Scientist: What surface does this minibinder cover on its target, the beta-hydroxyacyl-ACP dehydratase from Bacteroidales?

Target: MLLKDKFFQVLHEEKVSSNEAVYLCELKADCDVYAGHFPGKPVSPGVCNIEMIRECAEMLVGQDLLIDTIKQCRLTAVASPAVCPKVDVRVMVARVEGTDSYNIIASIADASTSYMEMKATLKVKE

Starting binder: MEDFEFSKSEIKFYAKLLNSPGFDEYKIDKEYDPETNILYVRITFKNGKTVNLEYDYEYAPLQ

Backbone model:
Amino acid sequence: MLLKDKFFQVLHEEKVSSNEAVYLCELKADCDVYAGHFPGKPVSPGVCNIEMIRECAEMLVGQDLLIDTIKQCRLTAVASPAVCPKVDVRVMVARVEGTDSYNIIASIADASTSYMEMKATLKVKE
Amino acid sequence: MEDFEFSKSEIKFYAKLLNSPGFDEYKIDKEYDPETNILYVRITFKNGKTVNLEYDYEYAPLQ
């Protein structure tokens, strides 16, 4: 995994079913990305939040996954470890029958704020 | 009126996520809806794979 234990760490997994989990994640304020994004004002980059979702989806599915397409990704608020370092990453997956593909619906939120909502298709890495 | 643009590193990141070997050939389409204040951005790579993003317009440069 590219970002796990560098950008974020998983504090808790609530596995709702084989197809759905909620990961309580802490955004690591000491991640190198914040030196450039932005000096004195750490903001979690949208691309890092998307990769965090992909890595959580791999944990749920138990297979190496690549994003095949991002159908919709709504970026609804700015996430920051300096504002609220703990976020819930919710992932719901559905295997596309007869394929090695998964449709996913995911979100990143805390108790008061929704940061991201994403719909994508993932494929098992060969 | 400032153009929203991805850095080269952001485009490479999306291409890597999509396992897209032609990552240096892409098209970006943008559409702003003033009724909702949402900026829609679509990146289309040479192999036809897409990334569809929706930003609150004011925060797009911060993401």

Colleague: It covers an exposed strand edge, a neighboring helix and nearby loops. The binder's third strand pairs with that edge, while its first helix lies against a largely hydrophobic patch. All structures and outcomes here are predictions, with no binding measurements behind them.

Scientist: The first round is N19G, at a binder loop residue that rests against target L66. What happens?

Colleague: It scores above the start and becomes the working design. Glycine hardly reaches L66, while binder L17 gains contact with target E51 and binder L18 loses target T69. A more flexible loop may let the helix settle differently.

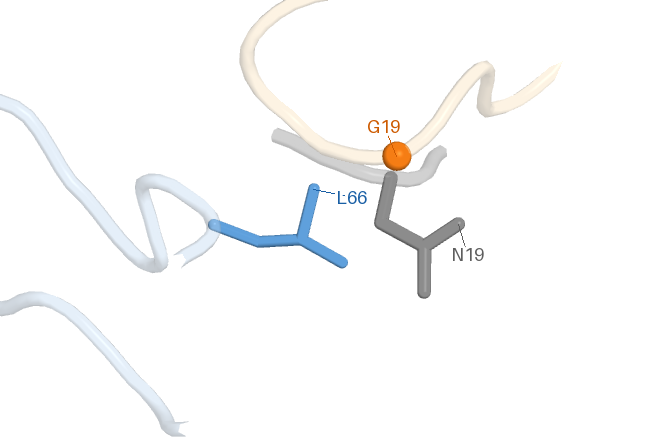
N19G beside target L66, with the old side chain gray, the new residue orange and target residues blue. In every panel, a dashed line is a polar contact in that particular model; the text follows the consensus of the predictions, so the two can differ.

Scientist: What about L18F with V51A? Helix residue L18 touches target I67, and strand residue V51 touches target I70.

Colleague: The pair scores above the working design, so both carry forward. F18 reaches target I67, D68 and I70, and A51 still meets I70. The smaller alanine may make room for the ring, though this round cannot divide the credit.

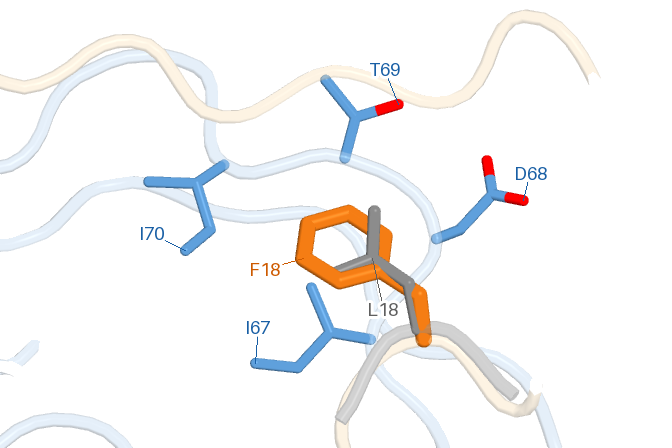
L18F with target I67, D68, T69 and I70.

Scientist: Then come L17F and A51D. Binder L17 contacts target E51 and I67, sharing a backbone hydrogen bond with the latter, and A51 sits against target I70.

Colleague: That scores far below the working design, and no reliable bound arrangement emerges. Burying a charge against isoleucine could be costly, as could crowding from the ring, but there are no contacts to check.

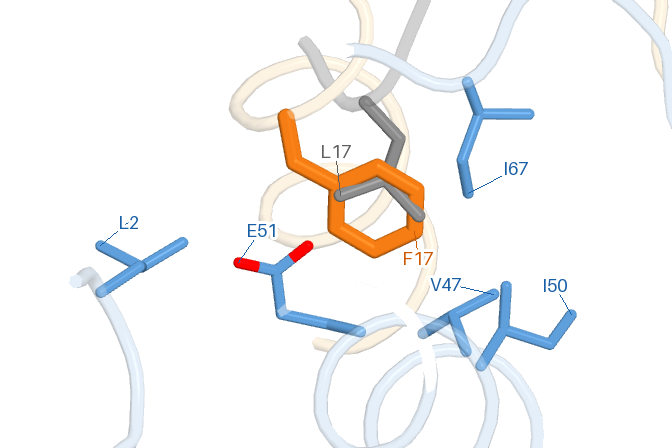
L17F with target L2, V47, I50, E51 and I67.

Scientist: And F13L alone? This helix phenylalanine touches target L2, L3, V47, C48 and E51.

Colleague: It scores below the working design. Of those partners, leucine keeps only V47. Binder Q63 gains a hydrogen bond to target H37, but that apparently cannot replace the ring's broad coverage.

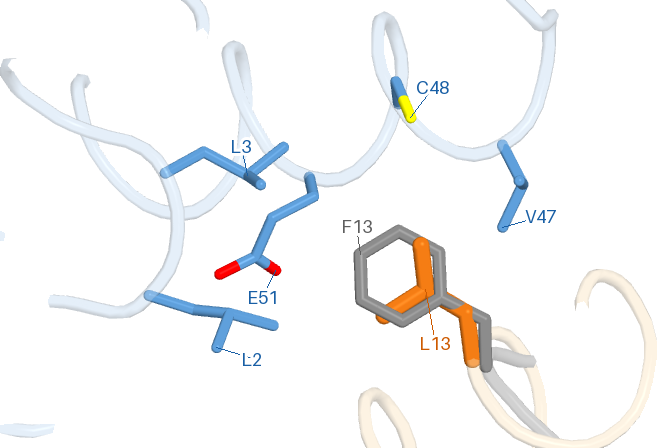
F13L with target L2, L3, V47, C48 and E51.

Scientist: How do the strand swaps K49S and Y55H fare? K49 forms a salt bridge with target D68, and Y55 leans on target L75.

Colleague: Together they score far below the working design. Serine trades the salt bridge for a hydrogen bond to D68's backbone. Histidine still meets L75, but binder Y59 and L62 lose target V78, which binder Y57 now touches. Both the lost charge pair and the disturbed packing may matter.

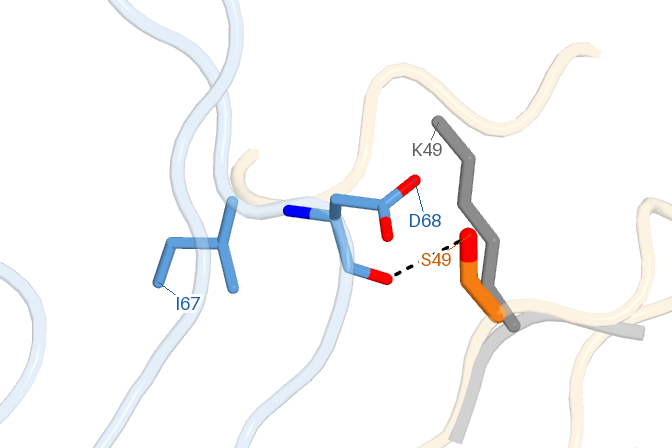
K49S with target I67 and D68.

Scientist: Next are A51Q, facing target I70, and E54Q. Binder E54 has a salt bridge to target R74, a hydrogen bond to Q72 and backbone bonds to C73 and L75.

Colleague: This round scores far below the working design, with no dependable placement of the binder. Glutamine may be too bulky at 51, and at 54 it lacks the charge to pair with arginine. Either could be responsible.

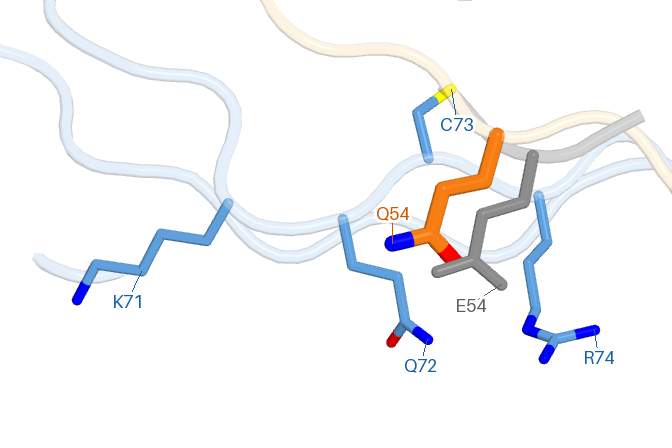
E54Q with target K71, Q72, C73 and R74.

Scientist: What of A51I with Y55F, at the residues touching target I70 and L75, respectively?

Colleague: They score far below the working design. Both keep their partners, and binder D56 gains a salt bridge to target R74, but binder F18 loses I70. Isoleucine may displace that ring, although removing the tyrosine hydroxyl could also contribute.

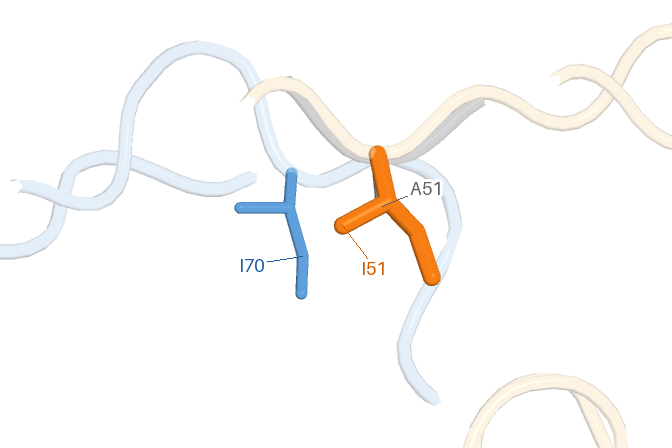
A51I beside target I70.

Scientist: Y14W changes a helix residue lying against target V47 and I50. How does it do?

Colleague: Tryptophan scores below tyrosine. It keeps both contacts and adds target I70, while binder K16 loses target L2. The larger ring may nudge the helix, so an added contact need not mean a better fit.

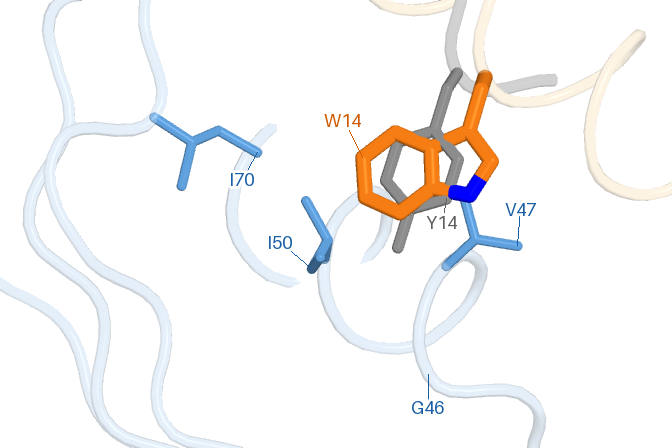
Y14W with target G46, V47, I50 and I70.

Scientist: Now E35D and T50V. Loop residue E35 has no lasting target contact, while T50 shares a backbone hydrogen bond with target I70.

Colleague: This pair scores above the working design, and both are kept. D35 makes no lasting contact either, and V50 preserves the backbone bond. Binder N52 gains packing against target K71, while binder K49 loses packing against target D68 but retains the salt bridge. Valine's preference for strands may help, though neither swap is tested alone.

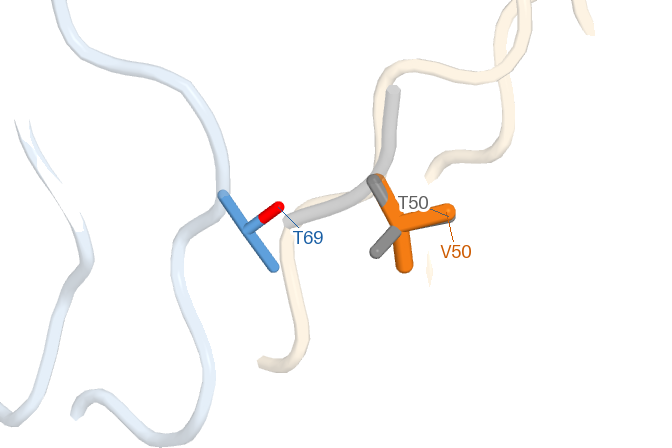
T50V beside target T69.

Scientist: A15S in the helix and K46A in a loop both replace residues without a consistent target partner. What follows?

Colleague: The result scores below the new working design. Neither replacement finds a partner, and binder N52 loses its packing against target K71. The contacts explain little here; an effect on the binder's own fold is possible.

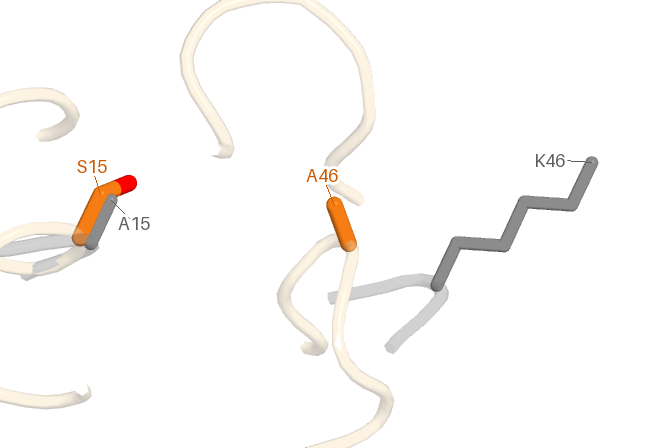
A15S and K46A, with no target residue near enough to draw.

Scientist: How about Y55N and P61L? Y55 rests on target L75, and P61 only grazes target F38.

Colleague: They score far below the working design. Asparagine scarcely reaches L75, and leucine still only grazes F38. Binder Q63 also loses its hydrogen bonds to target G46 and A77, suggesting that one or both swaps unsettle the binder's tail.

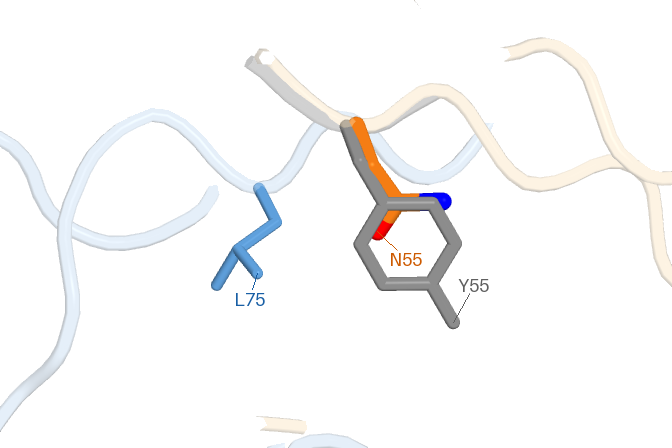
Y55N beside target L75.

Scientist: K49S returns with N52R. K49 pairs with target D68. N52 lies against target K71, bonds backbone to backbone with target I70 and C73, and hydrogen-bonds through its side chain to the I70 and K71 backbone.

Colleague: The combination scores far below the working design. Serine hardly meets D68. Arginine keeps the strand pairing and K71 contact but loses the side-chain hydrogen bonds, which probably depend on asparagine's short amide. The two losses cannot be weighed separately.

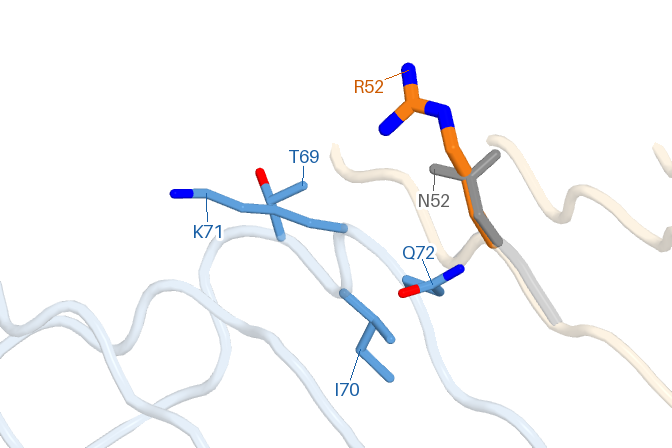
N52R with target T69, I70, K71 and Q72.

Scientist: What does F13L do in the current working design, where F13 touches target L2, L3, V47 and E51?

Colleague: Leucine again scores below phenylalanine. It contacts target V47 and C48, and binder E10 picks up V47. Losing L2, L3 and E51 both times suggests that the ring's reach matters.

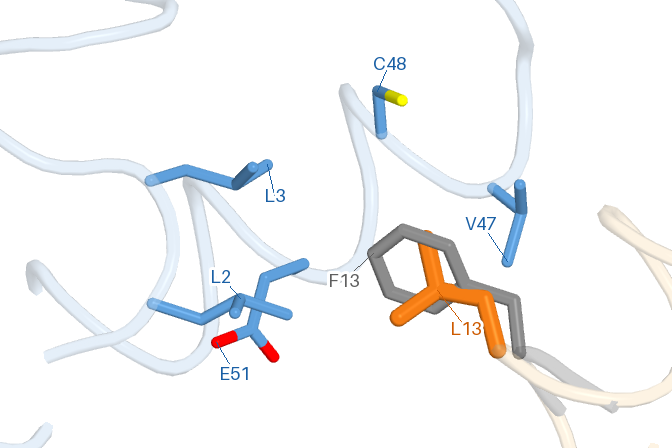
F13L among target L2, L3, V47, C48 and E51.

Scientist: And if that same F13L comes with A51V, at the alanine facing target I70?

Colleague: Then it scores far below the working design, a larger drop than with F13L alone. L13 keeps only target V47. Valine touches I70, but binder F18 loses it, as happened with isoleucine at 51, and binder Q63 loses its bond to target G46. Valine therefore seems to add its own cost, probably by crowding F18.

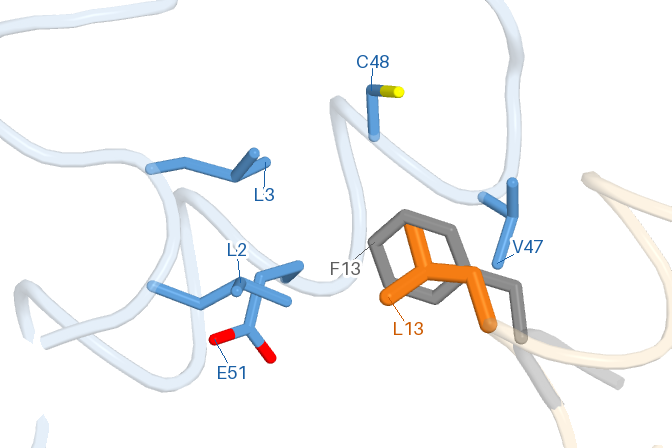
F13L near target L2, L3, V47, C48 and E51.

Scientist: Consider F18I with D29E. F18 spans target I67, D68, T69 and I70, while D29, in the first strand, has no regular target contact.

Colleague: That round scores far below the working design. Isoleucine retains only I67, binder K16 loses target L2, and E29 finds no partner. Lost aromatic coverage is the likelier cause, though D29E cannot be excluded.

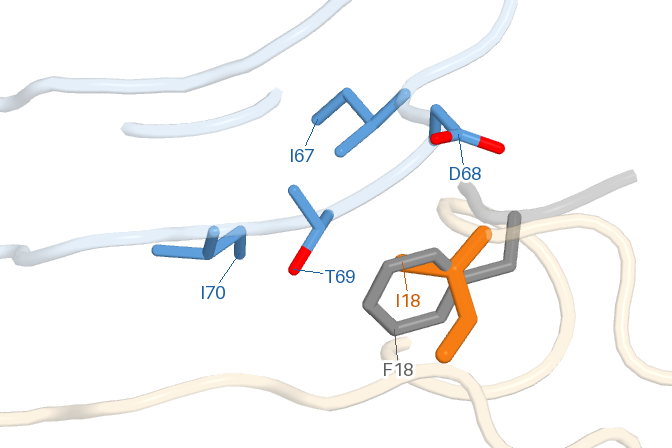
F18I with target I67, D68, T69 and I70.

Scientist: What about E10Q, at a helix position with no persistent target contact?

Colleague: It scores about level with the working design and is not kept. Glutamine just brushes target H37, so this peripheral charge seems to matter little.

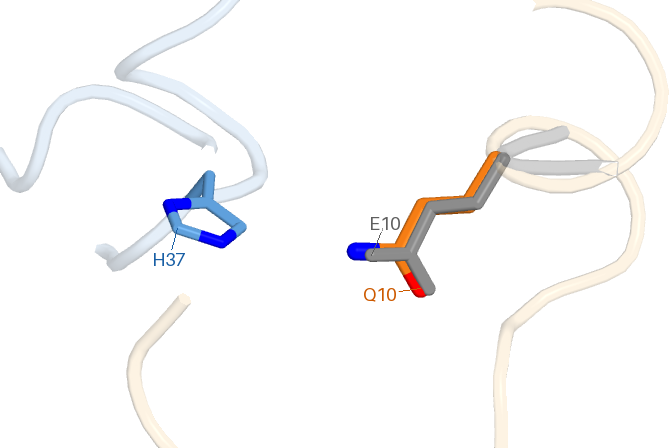
E10Q beside target H37.

Scientist: Which design comes out best overall?

Colleague: The one carrying L18F, N19G, E35D, T50V and V51A. It scores far above the start, with a confidently predicted interface.

Final binder: MEDFEFSKSEIKFYAKLFGSPGFDEYKIDKEYDPDTNILYVRITFKNGKVANLEYDYEYAPLQ

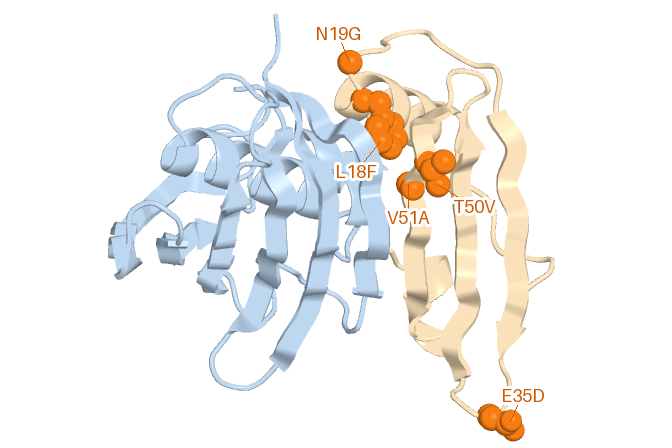
The whole final complex, with the target pale blue, the binder pale orange and side chains that differ from the start as orange spheres.

Scientist: So what does this target want from a binder?

Colleague: The predictions favor an aromatic helix face beside a paired strand. On the helix, F13 covers target L2, L3, V47 and E51, and F18 covers target I67 through I70. Y14 and L17 fill in around target I50, and glycine suits the loop at 19.

The strand pairs with the backbone of target I70, C73 and L75. It favors a small alanine at 51, the amide of N52, and complementary charges, with K49 facing target D68 and E54 facing target R74. Binder Y55, Y59, L62 and Q63 cover the target from L75 to V78.

The predictions disfavor leucine at binder position 13, tryptophan at 14, and bulk or charge at 51 alongside F18. They also caution against replacing L17, F18, K49, N52, E54 or Y55, although that evidence, like most for position 51, comes from paired swaps.